# Minibinder replacements against an SRPBCC family protein

The target was an SRPBCC family protein from Gammaproteobacteria, possibly a single domain of it.

Target sequence: MILLAKKDITLNVDTEKAYSYLTNMENYGDWFPGVSSIASANNLAHSAVGKKYTEHLTLPTGESTLTIEVTRSEQNTAFYTEGDLHPLYPAMAMTFKRLNKNDTQFTIEYFSRSQEATLNQGMLSSLQNDLSERLDIAETNLQRIFA

Starting binder, 80 residues in three helices: MIERLLERIDEVSNASEENYEIRQRRFGSGEYKNSFLLWLESAQLKDEAEKVENDPDLTEEEKEKKLEELEKKLEILESQ

This is the structural model for those sequences.
Amino acid sequence: MILLAKKDITLNVDTEKAYSYLTNMENYGDWFPGVSSIASANNLAHSAVGKKYTEHLTLPTGESTLTIEVTRSEQNTAFYTEGDLHPLYPAMAMTFKRLNKNDTQFTIEYFSRSQEATLNQGMLSSLQNDLSERLDIAETNLQRIFA
Amino acid sequence: MIERLLERIDEVSNASEENYEIRQRRFGSGEYKNSFLLWLESAQLKDEAEKVENDPDLTEEEKEKKLEELEKKLEILESQ
Repeated sequence: MILLAKKDITLNVDTEKAYSYLTNMENYGDWFPGVSSIASANNLAHSAVGKKYTEHLTLPTGESTLTIEVTRSEQNTAFYTEGDLHPLYPAMAMTFKRLNKNDTQFTIEYFSRSQEATLNQGMLSSLQNDLSERLDIAETNLQRIFA
Repeated sequence: MIERLLERIDEVSNASEENYEIRQRRFGSGEYKNSFLLWLESAQLKDEAEKVENDPDLTEEEKEKKLEELEKKLEILESQ
């Protein structure tokens, strides 16, 4: 996998509440910039392995969708998803570490599951910069949400 | 046809990278076209064009018609 972006974020919230909020991907657009629409695509609980969401994209030639699937979940500790968006095939990893009763370190990482030779190398750097910028905004948004 | 189509797709991909970096420096995220989406869709068109060309179930006439449909999408990307 190719690392696209990573950020460690300190949140003033207990770990159980952080996990519950962040692993509900229907909340994703409230804190991660650029998400236009995302909704549950099956009846599993949020954070359950196999839970799916449909995210809608507006492409230059028309609308498209991608499916996001929860592939690993460890209660209050870890949450992993994969997307079926060719040719990027994104993955996201969330990890949670209790710092104390009221504070959590939230680590979020984005990956491409594609081989490096498959991706356009010049655009890879630009994508990495864009996602890092989005994570800086997400940090600000999450710190407001849990303020 | 396929070779020229692939070259034009690569040109869109390269232009979108240049435009993305310039706009990020100048305006931040709020005012630029989504050059990442242009890159993404150009990559999807390239893959689709190669699949059409290599599809053993298509006649040459069917391949040409499908590649013409892809060219129409490419014209949209080129106009961005």

The site on the target comprised loops at L59–T61 and L85–L88, plus a largely helical stretch from L119 to I137 that mixed hydrophobic and charged side chains. Nothing was measured in a lab: every structure and every effect was computed. Each step applied replacements to the running best, initially the starting binder.

## The P60 loop and S126

Step 1 made L37R in binder helix 2, where the leucine had rested on target P60. The prediction for L37R was a large setback. No reliable binding pose emerged, probably because a long, charged side chain suited the nonpolar proline ring poorly.

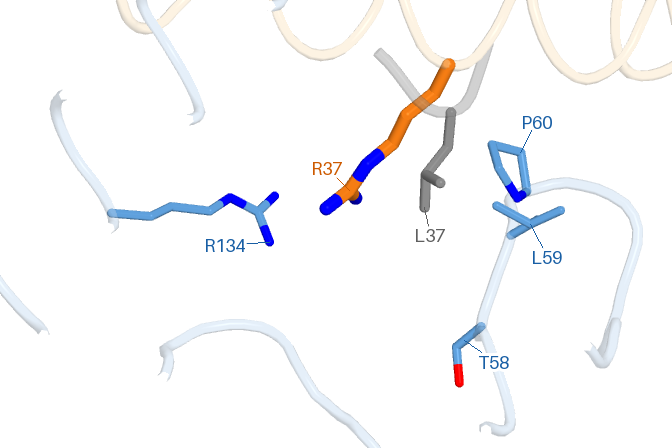
L37R near target L59, P60 and R134, with the old side chain gray, the new one orange and target residues blue. Throughout, dashed lines are the polar contacts of just the one model drawn; the text follows the consensus of the predictions, so the two can differ.

Step 2 made Y20K in helix 1, where the tyrosine had touched target M123 and S126 and hydrogen-bonded to the S126 backbone. The variant was expected to bind about as tightly as the running best and was not kept. The lysine only grazed S126, suggesting that the ring was dispensable at this stage.

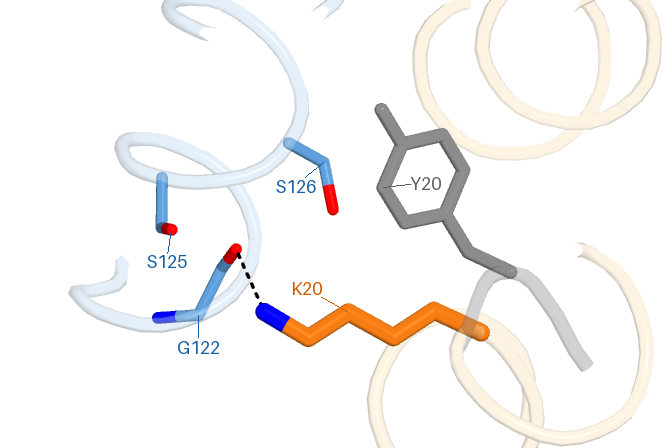
Y20K near target G122, S125 and S126, with the old binder overlaid on the new pose.

Step 3 introduced L37M+Q44K. The leucine had met target P60, while the glutamine had lain against target H86 and hydrogen-bonded to its backbone. The predicted outcome was a steep decline, with no dependable pose. Lysine cannot accept a hydrogen bond as glutamine can, and methionine is more flexible than leucine, so either could have been responsible.

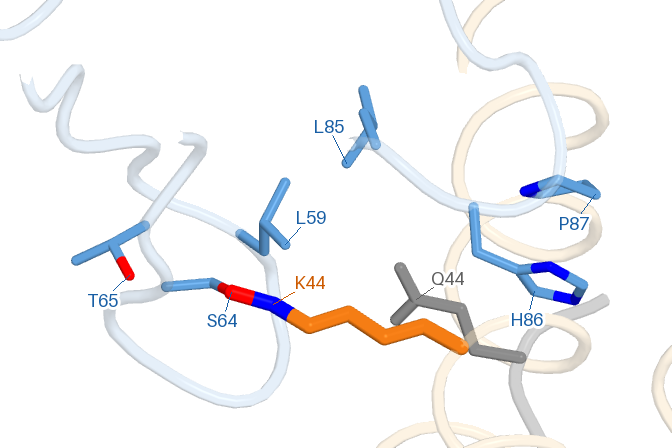
Q44K near target L85, H86 and P87.

Step 4 made F27T+L38V. Binder loop residue F27 had no lasting target contact, and binder L38 had leaned on target P60. The computed verdict was an improvement, and this became the running best. Valine retained the P60 contact and threonine found no steady partner, so the contacts did not explain the gain.

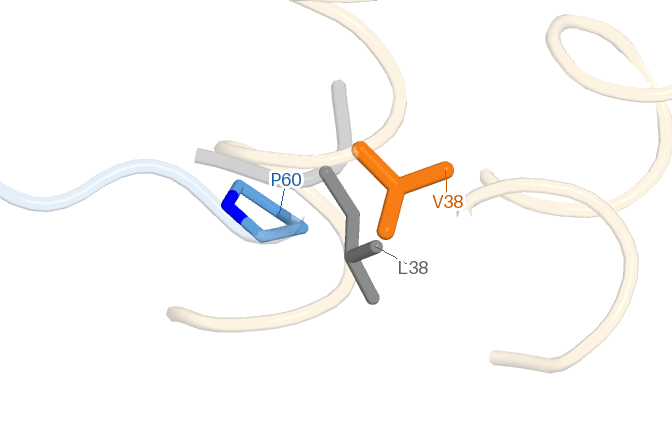
L38V beside target P60.

## The hydrophobic surface around P87

Step 5 made L40K+A43G at two helix 2 residues that had both sat against target P87. The variant was expected to bind far more weakly than the running best, and it could not be placed reliably. Lysine may have buried a charge, while glycine may have removed packing and loosened the helix.

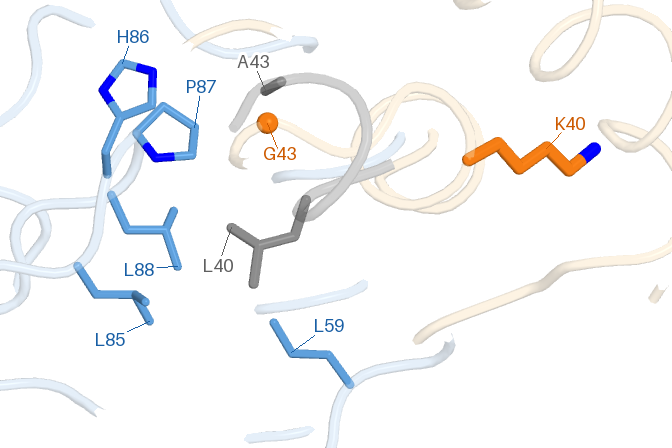
L40K+A43G near target L85, P87 and L88.

Step 6 introduced F36Q+E41M+A43Y. The phenylalanine had touched target M123 and L127, and the alanine target P87. The glutamate had met target L59 and T61, hydrogen-bonding to the threonine's side chain and backbone. Predicted binding declined sharply, leaving the pose uncertain. Lost aromatic packing, lost hydrogen bonds and crowding by tyrosine were all plausible causes.

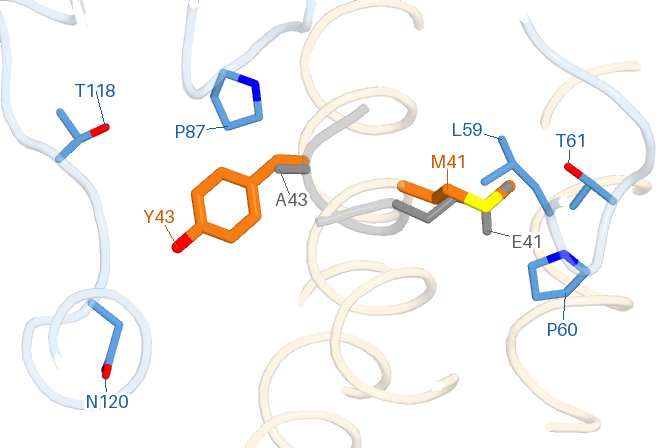
E41M+A43Y near target L59, T61 and P87.

Step 7 made K33L+L40F+L77F. The lysine had brushed target D130, binder L40 had met target P87, and binder L77 in helix 3 had covered target P60 and T61. The prediction was a large setback without a trustworthy pose. The rings may have been too bulky for spaces that fitted leucine, though no replacement was tested alone.

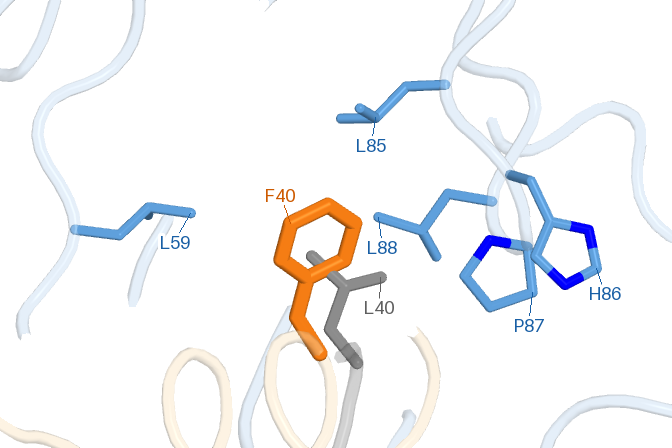
L40F near target L59, L85 and P87.

## The M123 helix and the periphery

Step 8 made Y20R+K33I. The tyrosine had lain along target G122, M123 and S126, and the lysine had just reached target D130. The variant was expected to bind about as tightly as the running best and was set aside. Arginine kept the tyrosine's packing and hydrogen-bonded to S126 and the G122 backbone, while isoleucine settled against D130. Added contacts evidently did not guarantee a gain.

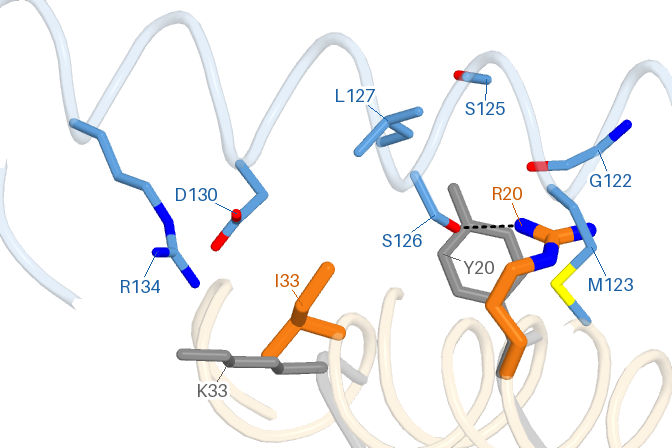
Y20R+K33I near target G122, M123, S126 and D130.

Step 9 introduced L74I at a helix 3 position with no persistent target contact. Predicted binding was essentially unchanged, and leucine stayed. Isoleucine also made no steady contact, which probably explained why this conservative replacement mattered little.

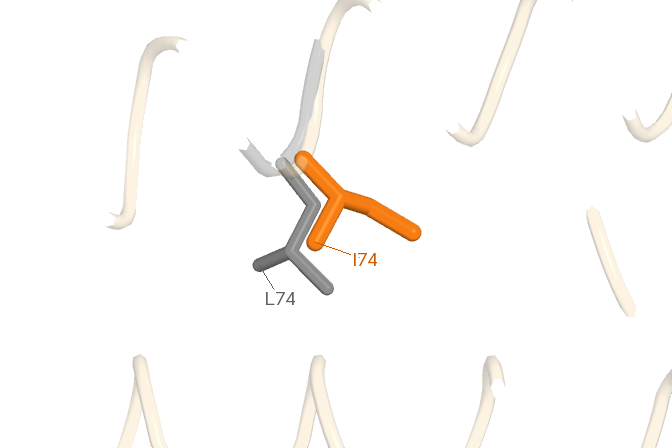
L74I, with no target residue near enough to draw.

## The H86 and T61 loops

Step 10 made S13K+D47K. The serine had no stable target partner, and the aspartate had rested on target H86. The computed result was an improvement, and both replacements were carried forward. Binder K47 kept H86 and hydrogen-bonded to target Y89, while binder K13 made no steady contact. Elsewhere, binder W39 gained target L119, and binder E17 lost its hydrogen bond to target N120. Neither replacement could be credited alone.

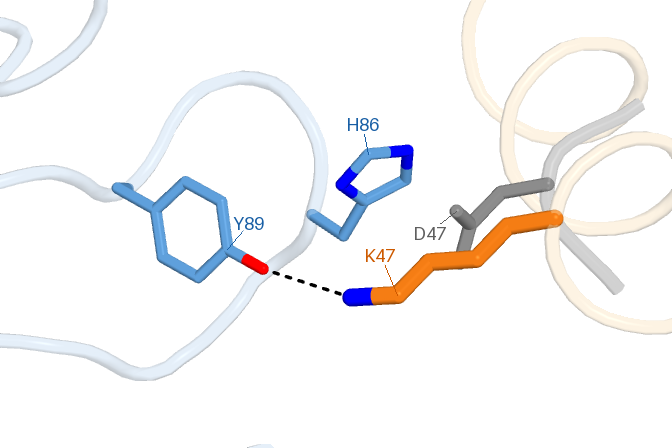
D47K beside target H86 and Y89.

Step 11 made F36Y+E41A. The phenylalanine had touched target L127, and the glutamate had met target L59 and hydrogen-bonded to target T61. The variant was expected to bind more weakly than the running best. Tyrosine kept L127, but alanine reached only L59, and binder I76 also lost T61. Removing the T61 hydrogen bonds was a likely cause, though the tyrosine's added hydroxyl might have contributed.

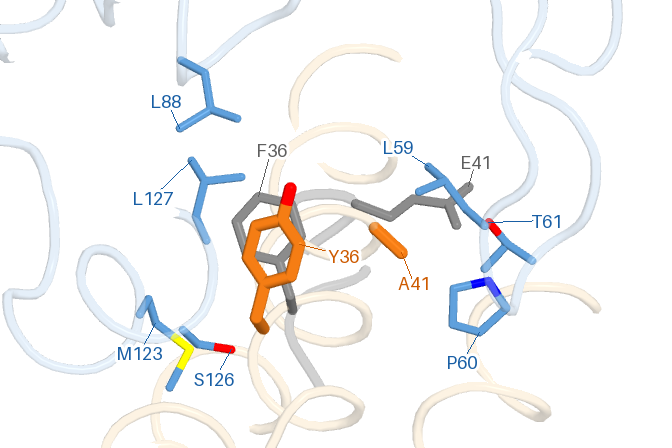
F36Y+E41A near target L59, T61, M123 and L127.

Step 12 introduced E41G+Q44T, replacing side chains that had hydrogen-bonded to target T61 and H86, respectively. The modelled outcome was a steep decline, and no convincing pose was found. The shorter residues probably could not reach those loops, and both tend to support a helix less well.

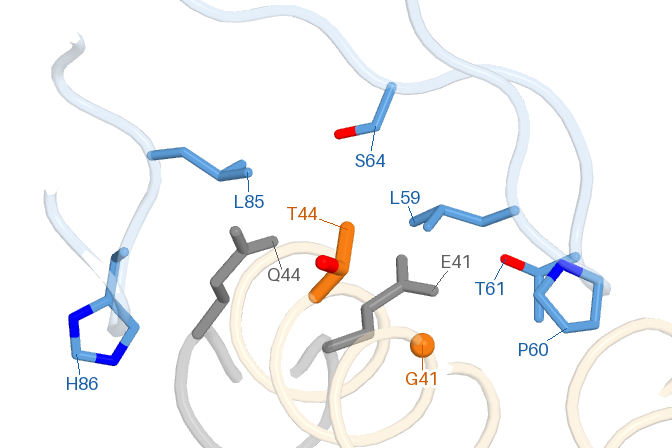
E41G+Q44T near target L59, T61 and H86.

Step 13 made K47R, where the lysine had touched target H86 and hydrogen-bonded to target Y89. The prediction for K47R was a neutral change, so lysine remained. Arginine reproduced both interactions, suggesting that the two long, positive side chains were interchangeable here.

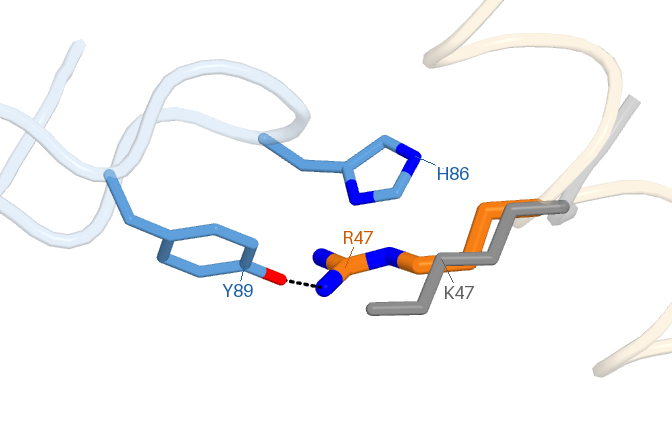
K47R beside target H86 and Y89.

## The N120–R134 stretch and the neighboring loops

Step 14 made E17Q+N34L+K47D. The glutamate had touched target N120 and M123, the asparagine had no regular partner, and the lysine had engaged target H86 and Y89. The variant was expected to bind more tightly than the running best and took its place.

Glutamine hydrogen-bonded to N120 and kept M123, leucine grazed target P60, and aspartate kept only H86. Binder Y20 gained packing with target L127 and a hydrogen bond to target D130, and binder E21 reached target G122. A neutral amide may have seated helix 1 better, although this step did not isolate it.

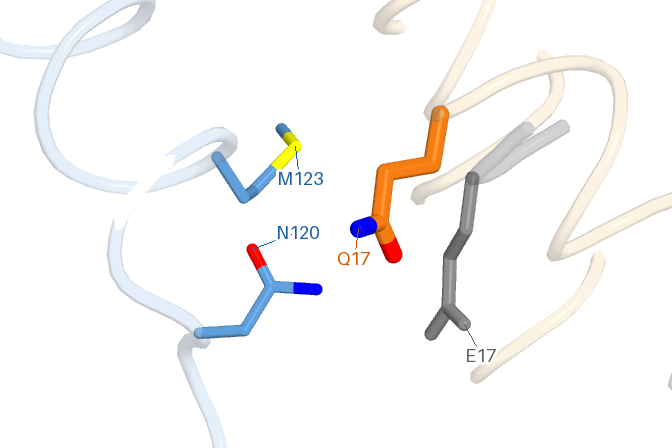
E17Q beside target N120 and M123.

Step 15 introduced E41N+D47K. The glutamate had held target L59 and T61, and the aspartate had met target H86. The predicted outcome was a decline. Asparagine preserved the T61 hydrogen bonds and lysine reached target Y89, but binder Y20 lost target L127 and D130, and binder L40 lost target P87. Satisfying the local contacts may have cost the fit elsewhere.

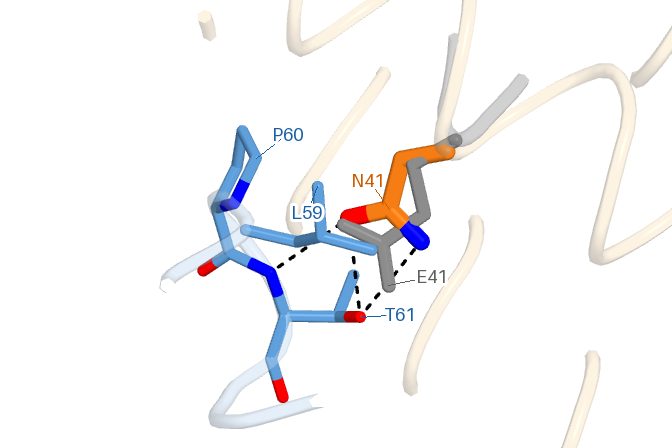
E41N near target L59, P60 and T61.

Step 16 made Q24S in the loop after helix 1, where the glutamine had leaned on target S126. The computed verdict was an improvement, giving a new running best. Serine only skimmed target N129, but binder Y32 hydrogen-bonded to target R134, and target D130 gained a salt bridge from binder K33 and packing from binder Y20. The smaller residue perhaps let the loop settle against the target helix, outweighing the contact that binder L40 lost with target P87.

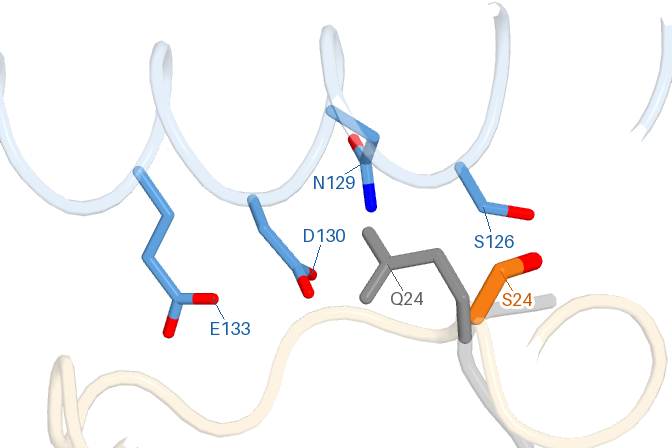
Q24S near target S126, N129, D130 and E133.

Step 17 made D47K alone, where the aspartate had rested on target H86. The variant was expected to bind more weakly than the running best. Lysine again hydrogen-bonded to target Y89, but binder G30 and Y32 lost their hydrogen bonds to target R134, an apparently unfavorable trade. The gain in step 10 might therefore have come from S13K or depended on that earlier sequence.

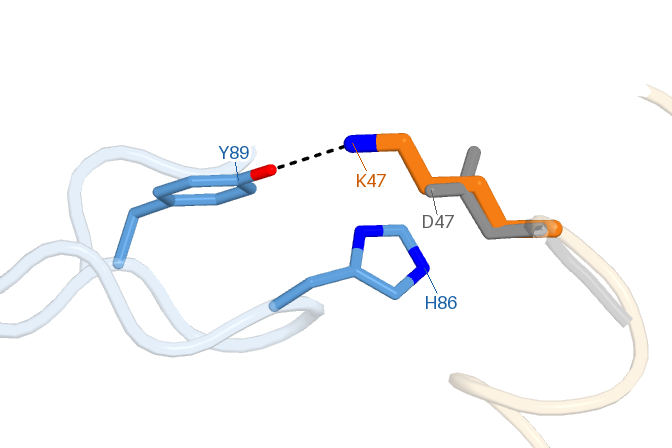
D47K with target H86 and Y89.

Step 18 introduced Q17E, where the glutamine had hydrogen-bonded to target N120 and touched target M123. Predicted binding declined sharply. Glutamate kept only packing against N120, the pose shifted, and binder Y20 lost its hydrogen bonds to target S126 and D130. Binder K33 also came close to the like-charged target R134. Earlier designs had tolerated glutamate, so the need for the amide seemed tied to the newer arrangement.

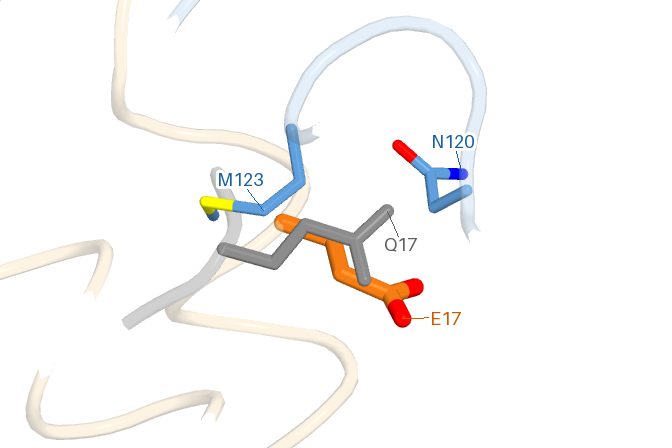
Q17E beside target N120 and M123.

Step 19 made R4E+D47K. The arginine had no sustained target contact, and the aspartate had touched target H86. The prediction for the pair was a setback. Glutamate found no partner and lysine reached target Y89, while the backbones of binder G28 and G30 lost hydrogen bonds to target E133 and R134. The resemblance to step 17 pointed to D47K as the likelier cause.

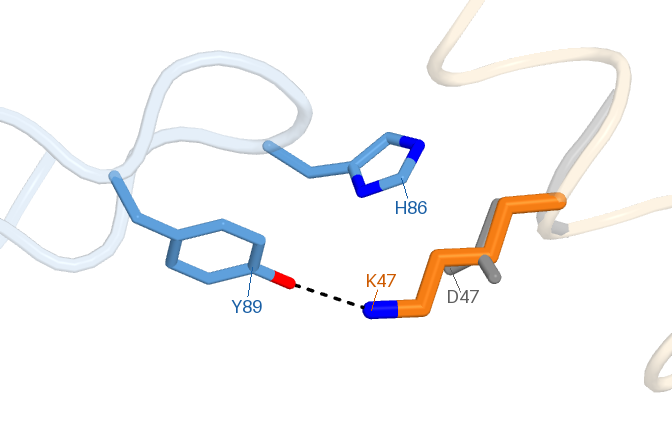
D47K near target H86 and Y89.

## The whole interface

The best design came from step 16 and carried S13K+E17Q+Q24S+F27T+N34L+L38V. It was predicted to bind far better than the start, with a confidently modelled interface.

Final sequence: MIERLLERIDEVKNASQENYEIRSRRTGSGEYKLSFLVWLESAQLKDEAEKVENDPDLTEEEKEKKLEELEKKLEILESQ

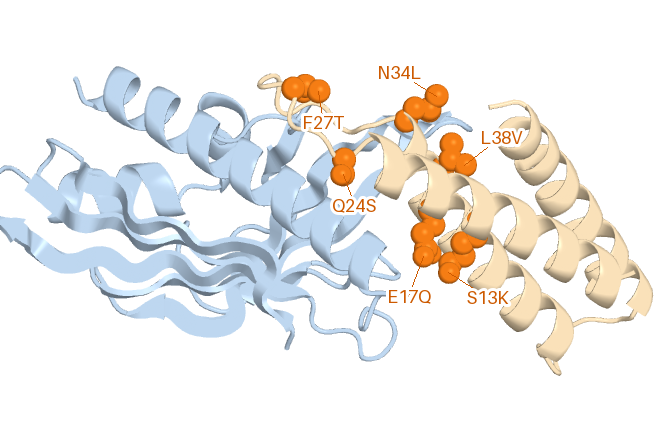
The final complex, with the target pale blue, the binder pale orange and side chains that differ from the start as orange spheres.

The predictions favored a nonpolar center, with binder F36 and W39 against target L88 and M123, binder L37 and L77 on target P60, and binder L40 and A43 along the target's L85–P87 loop. Beside it they favored hydrogen-bonding side chains, with binder E41 reaching target T61 and binder Q44 the backbone of target H86.

Along the target helix, they favored a neutral amide at binder position 17 for target N120 and a small serine at position 24. In that arrangement, binder Y20 and K33 engaged target D130, and the binder's loop hydrogen-bonded to target E133 and R134.

They disfavored arginine at binder position 37 and, in the final setting, glutamate at 17 or lysine at 47, despite that lysine's extra hydrogen bond. Combinations that replaced binder E41 or Q44, put charge or bulk at 40, or resized A43 were also consistently predicted to bind more weakly.